User: I have a nanobody designed against acylphosphatase. How does it sit on the target?

Target: MAEGDTLISVDYEIFGKVQGVFFRKHTQAEGKKLGLVGWVQNTDRGTVQGQLQGPTSKVRHMQEWLKTKGSPKSHIDRANFINEKTIPKLDYSDFQIVK

Starting design: EVQLVESGGGLVQPGGSLRLSCAASGFTFSDYFMYWVRQAPGKGLEWVATINLDGSFKYYVDSVKGRFTISRDNAKKSLYLQMNSLRAEDTAVYYCARAKRRGTPARIDDDDGIYRGQGTLVTVSS

Structure prediction before any mutation:
Amino acid sequence: MAEGDTLISVDYEIFGKVQGVFFRKHTQAEGKKLGLVGWVQNTDRGTVQGQLQGPTSKVRHMQEWLKTKGSPKSHIDRANFINEKTIPKLDYSDFQIVK
Amino acid sequence: EVQLVESGGGLVQPGGSLRLSCAASGFTFSDYFMYWVRQAPGKGLEWVATINLDGSFKYYVDSVKGRFTISRDNAKKSLYLQMNSLRAEDTAVYYCARAKRRGTPARIDDDDGIYRGQGTLVTVSS
């Protein structure tokens, strides 16, 4: 684990104008920049969902990005985060776009 | 074509050191997290260490923390594993790995979800 930070896992779903605006690509890029692993997926409901794992401080940064910024052409109405938990190790090796 | 070629394995005494190397080609190396997995005789794949794009985040399985260091050189498209204070239980074939793009998230220890090379054998024995 990274020194000084507890690893956590958080599930998310983002509502708004978030499909067809490169949201998944930008989410992947930001997650990778912050050293996070996980995945991001478009849903049949018109939302974007996924999972974040990594140091708590970096997950918090990513959550703020998902709540307030997103991709340049997106509009975020609401972000839900659930199933937050401490994890002993990362479950994924990268930040993946899932179809 | 994604290619990963591991080298640097060998026979070493307990307490010794080895440095593994991995040469990558066929993809933009700097765009991907990279990791090492190993397979001990008669066992499945075990995740060992992960490194992010620029090496600013490094993650290790508990059994190797403080002994192994993962690193990368993006200019040389190379991944490394420095292994110190080697123990008999570190005996395994070591693989350099990158996640595949898939329709479902690939778990870190899922052989079907990774590209890996043919591996390099590390034997720790008196």

Expert: Every structure and binding outcome here comes from computation, not experiment. Numbering is sequential along each chain, with no antibody scheme.

In the binder's CDR1, Phe33 lies against target Lys32, Gly35, Leu36, Val37, Ser93 and Asp94. From CDR2, Phe57 and Tyr59 cover a neighboring patch that includes target Leu34, Pro55 and Leu90. CDR3 follows the target's Asp91 to Ser93 loop and reaches its Trp39. This design is our first incumbent, the one a candidate must beat.

User: Before I order I108V, does it hurt binding?

Expert: Yes, predicted binding suffers badly. Binder Ile108 rests against target Asp91, Tyr92 and Ser93, with a backbone-to-backbone hydrogen bond to Asp91. Valine is a carbon shorter and may support that pairing less well, but the candidate cannot be placed reliably, so its contacts are unknown.

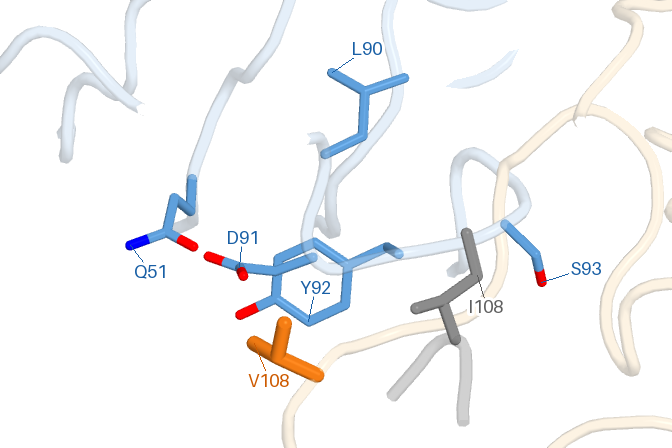
I108V overlaid on the incumbent's pose, with the old side chain gray, the new one orange and target residues, including Asp91, Tyr92 and Ser93, blue. Here and below, any dashes link polar atoms that lie close in one sampled model; some don't hold up in repeat predictions, and the text doesn't count them.

User: Does D31E weaken or strengthen binding?

Expert: Neither; predicted binding is about steady, and the incumbent stays. Binder residue 31 hydrogen-bonds to target Lys32 through its backbone in both designs, which probably makes side-chain length unimportant.

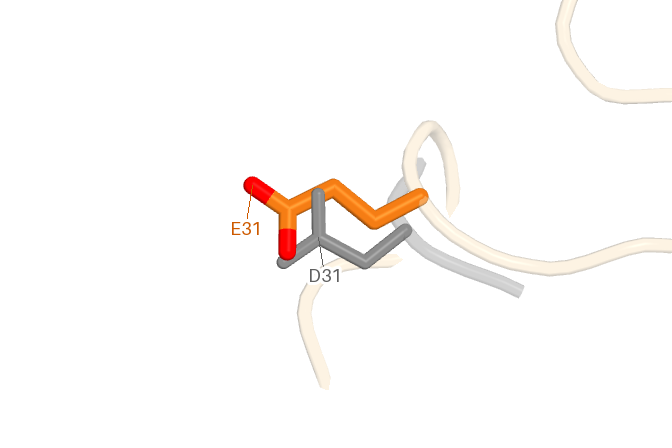
D31E, with no target residue near enough to draw.

User: Is N52Q a gain-of-affinity edit?

Expert: No, it sharply reduces predicted affinity. Asn52 in CDR2 only grazes target Lys32 and Gly35, and the glutamine candidate has no dependable binding mode. The longer side chain might crowd the interface, though such light contacts do not explain the loss.

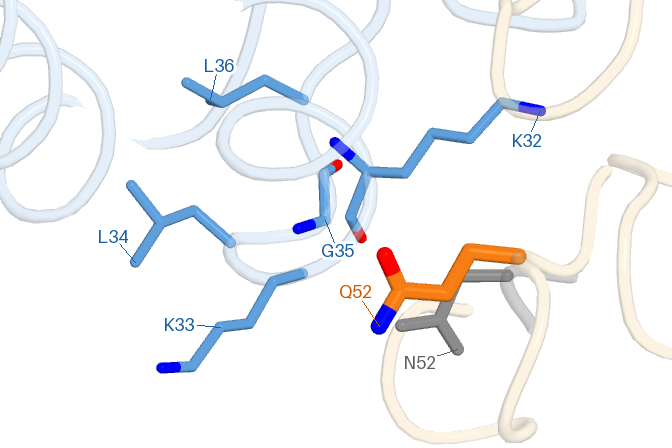
N52Q overlaid on the incumbent's pose, beside target Lys32 through Leu36.

User: What do R102W and R107H together do to binding?

Expert: They are predicted to weaken it greatly, leaving the binder's position uncertain. In CDR3, Arg102 merely brushes target Ile97, whereas Arg107 forms a salt bridge with target Asp91. Histidine, shorter and mostly neutral, would probably lose that bridge, but the bulky tryptophan could also be responsible.

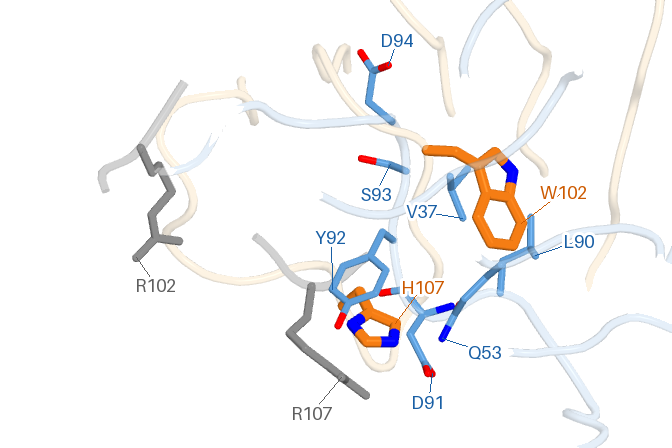
R102W and R107H overlaid on the incumbent's pose, with target Val37, Gln53 and Leu90 through Asp94.

User: Before F33W goes on the order sheet, does it hurt binding?

Expert: Yes, modelled binding suffers severely, and no convincing complex emerges. Binder Phe33 fits between the target's Lys32 to Val37 stretch and its Ser93 and Asp94. So enclosed a site may lack room for tryptophan's double ring.

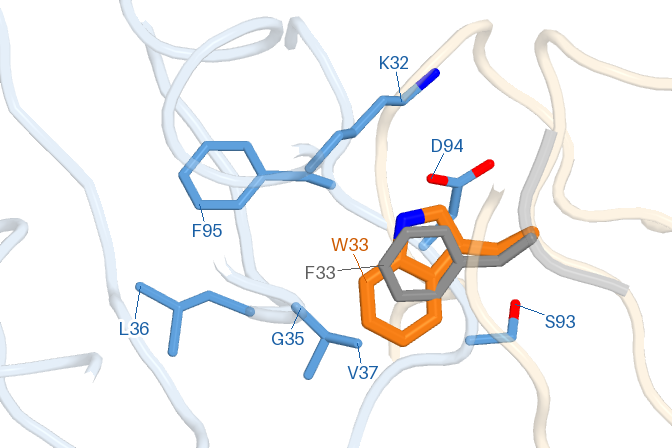
F33W overlaid on the incumbent's pose, among target Lys32, Gly35, Val37, Ser93 and Asp94.

User: Does R102K with I108L weaken or strengthen binding?

Expert: It weakens predicted binding greatly, with no reliable placement. Lysine keeps the charge near target Ile97, while leucine shifts the branch point of the side chain facing target Asp91 to Ser93. Given I108V, I suspect that isoleucine's shape matters, although this pair does not isolate it.

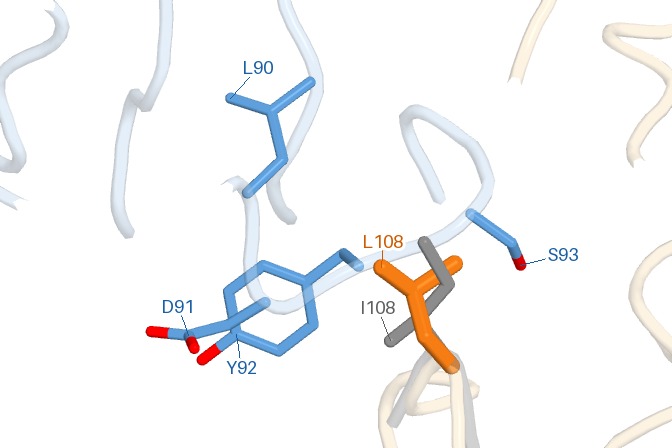
I108L beside target Leu90, Asp91, Tyr92 and Ser93.

User: Is Y35F plus F57R a gain in affinity?

Expert: No, computed affinity falls steeply, and the new contacts are unresolved. Y35F removes the hydroxyl from a binder tyrosine that hydrogen-bonds to target Ser93. F57R replaces a ring lying against target Leu34, Gly35 and Lys58 with a positive charge that the lysine may repel. Either edit could be costly.

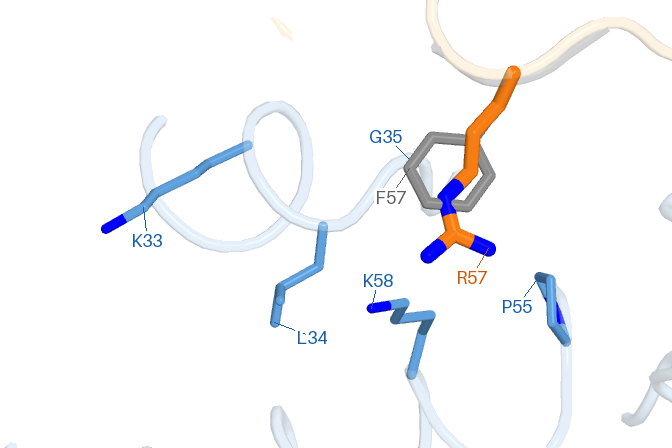
F57R overlaid on the incumbent's pose, near target Leu34, Gly35, Pro55 and Lys58.

User: What do Y32I and R102T do to binding?

Expert: They strengthen predicted binding, and both carry forward in a new incumbent. Binder residue 32 skims target Asp94 before and after. Binder Thr102 has no persistent contact, where arginine brushed target Ile97. These contacts do not explain the gain, and neither edit can take sole credit.

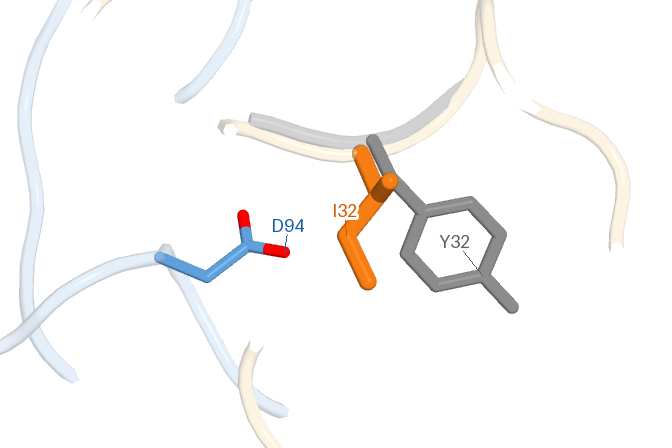
Y32I beside target Asp94.

User: Before I order T104L with P105S, does the pair hurt binding?

Expert: Yes, predicted binding suffers heavily, with no trustworthy pose. Binder Thr104 only grazes target Gln96 and Val98, but Pro105 nestles against target Trp39, Tyr92 and Val98. Serine would probably fill that hydrophobic patch poorly and loosen CDR3, though the leucine may contribute too.

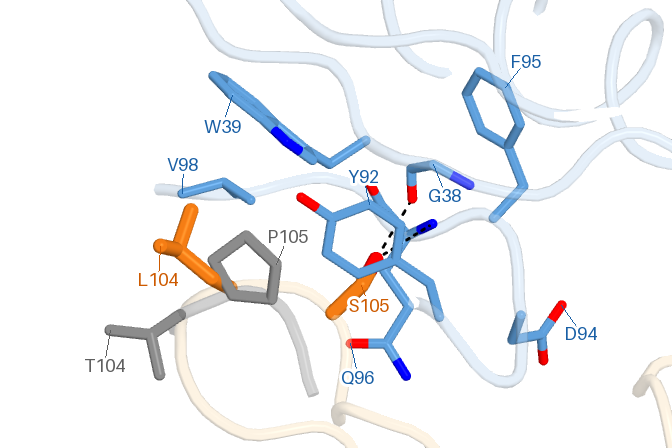
P105S and T104L near target Trp39, Tyr92, Gln96 and Val98.

User: Does R101S weaken or strengthen binding?

Expert: It strengthens predicted binding and joins the incumbent. Both side chains at this CDR3 position make only glancing contact with target Gln96, but binder Phe33 gains a backbone hydrogen bond to target Asp94. The smaller residue may let the neighboring loops settle better.

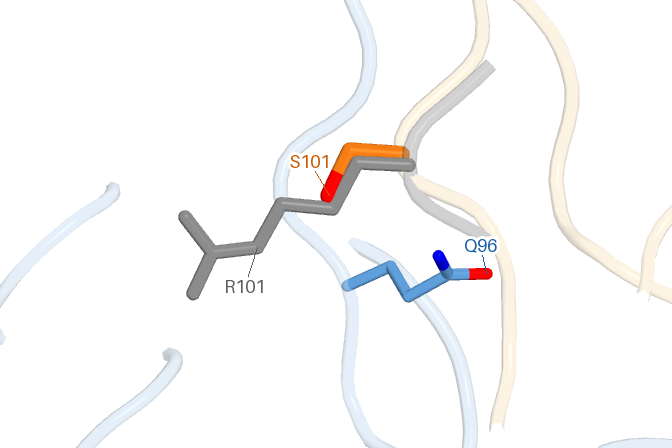
R101S beside target Gln96.

User: Is S101N a gain-of-affinity edit?

Expert: No, computed affinity is essentially unchanged, so serine stays. Asparagine touches target Gln96 just as lightly, suggesting that either small, neutral, polar residue suits this position.

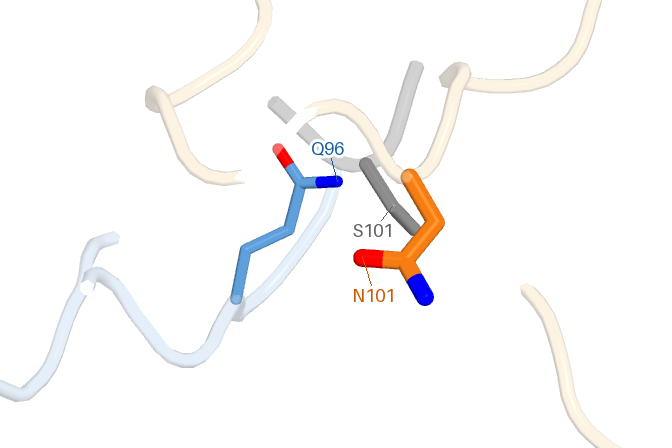
S101N beside target Gln96.

User: What does Y59T do to binding?

Expert: It greatly weakens modelled binding. Binder Tyr59 lies against target Leu7, Pro55 and Leu90 and hydrogen-bonds to the backbone of target Gly35. Threonine keeps only the Leu90 contact, probably because it is too short to span the patch.

Other contacts shift too. Binder Phe33 loses its contact with target Ser93 and its hydrogen bond to Asp94. Binder Asn52 settles against target Gly35, and binder Ala106 switches its hydrogen bonding from target Gln96 to Ser93, apparently without making up the loss.

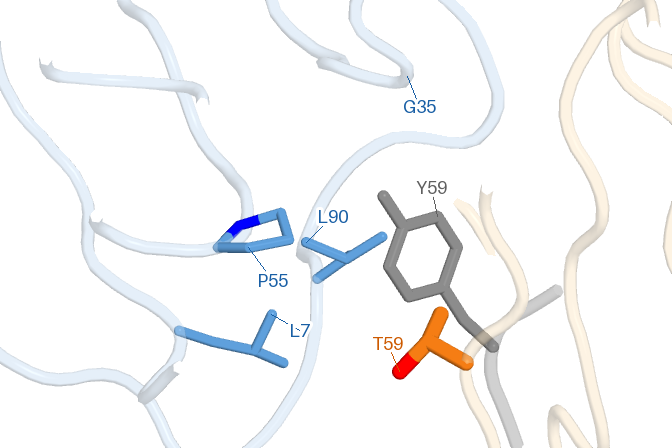
Y59T with target Leu7, Gly35, Pro55 and Leu90.

User: Before Y35Q goes on the order sheet, does it hurt binding?

Expert: No, it is predicted to help, and it carries forward. Binder Tyr35 touches and hydrogen-bonds to target Ser93; glutamine keeps the contact and bonds to that serine's backbone. Binder Ala106 also gains a backbone-to-backbone hydrogen bond with Ser93, while binder Phe33 stops resting on it. A slimmer, flexible polar side chain may let this target loop pair more closely with CDR3.

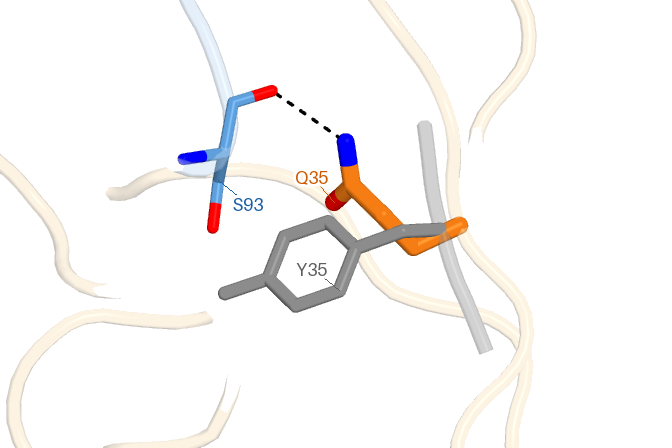
Y35Q beside target Ser93.

User: Does L53V with G103L weaken or strengthen binding?

Expert: It sharply weakens predicted binding, leaving the complex ill defined. Binder Leu53 leans on target Lys32, which valine may struggle to reach. Binder Gly103 only brushes target Val98 and Lys99, but it may allow a CDR3 bend that leucine resists. The pair does not separate these possibilities.

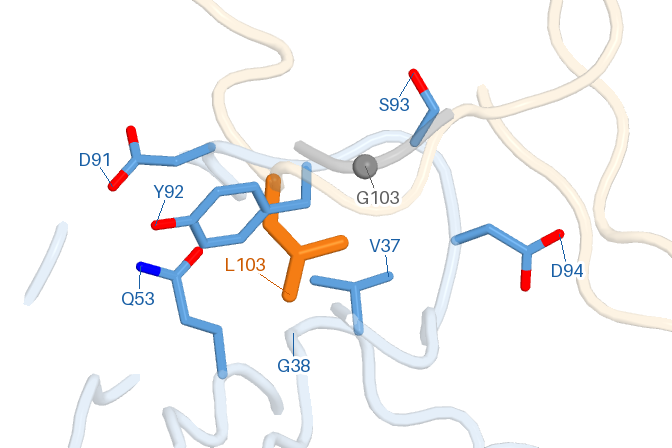
G103L overlaid on the incumbent's pose, with target Val37, Gly38, Gln53 and Asp91 through Asp94.

User: Is T102E a gain in affinity?

Expert: No, expected affinity is about the same, and the incumbent keeps threonine. Binder Thr102 now skims target Ile97, whereas glutamate grazes target Lys99 without forming a salt bridge. Binder Ile108 gains contact with target Lys89 and binder Tyr59 loses target Leu7, changes that may offset each other.

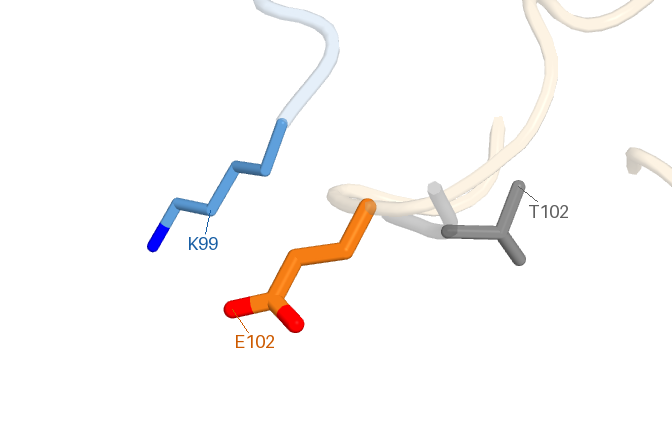
T102E beside target Lys99.

User: What do F57W and A106V do to binding?

Expert: They weaken predicted binding severely, with no credible placement. Binder Phe57 covers target Leu34, Gly35, Pro55 and Lys58, while binder Ala106 hydrogen-bonds through its backbone to target Ser93 and Gln96. Both edits add bulk where the fit looks close, so either might cause crowding.

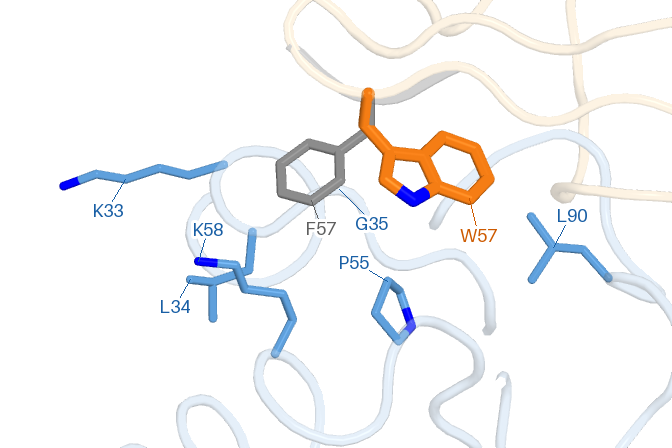
F57W overlaid on the incumbent's pose, near target Leu34, Gly35, Pro55 and Lys58.

User: Which design is best overall?

Expert: The incumbent carrying Y32I, Y35Q, R101S and R102T, predicted to bind far better than the start, with a confidently modelled interface.

Final design: EVQLVESGGGLVQPGGSLRLSCAASGFTFSDIFMQWVRQAPGKGLEWVATINLDGSFKYYVDSVKGRFTISRDNAKKSLYLQMNSLRAEDTAVYYCARAKSTGTPARIDDDDGIYRGQGTLVTVSS

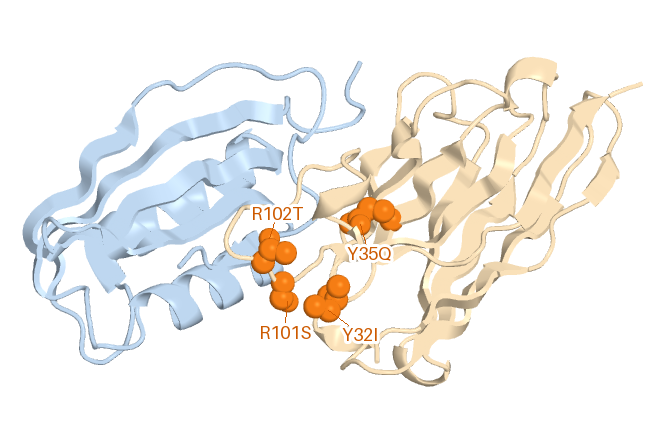
The whole final complex, with the target pale blue, the binder pale orange and side chains that differ from the start as orange spheres.

User: So what does this target want from a binder?

Expert: The predictions favor three binder aromatics: Phe33 and Phe57 around the target's Gly35, and Tyr59 reaching across target Leu7, Pro55 and Leu90. At binder position 35 they prefer glutamine, hydrogen-bonded to target Ser93.

In CDR3, the favored design keeps rigid Pro105 against target Trp39 and Tyr92, small Ala106 paired with target Ser93, and positive Arg107 and branched Ile108 at target Asp91. Of these four, only Ile108 is changed on its own. Binder Asp109 adds a salt bridge with target Lys89. At the edge, binder position 101 does better with a small polar residue than with arginine, and positions 31 and 102 tolerate glutamate.

The predictions argue against enlarging binder Phe33 or Asn52 and against shortening Tyr59 or Ile108. Less certainly, since the evidence comes from paired edits, they discourage positive charge at binder position 57 and extra bulk at 57, 103 or 106.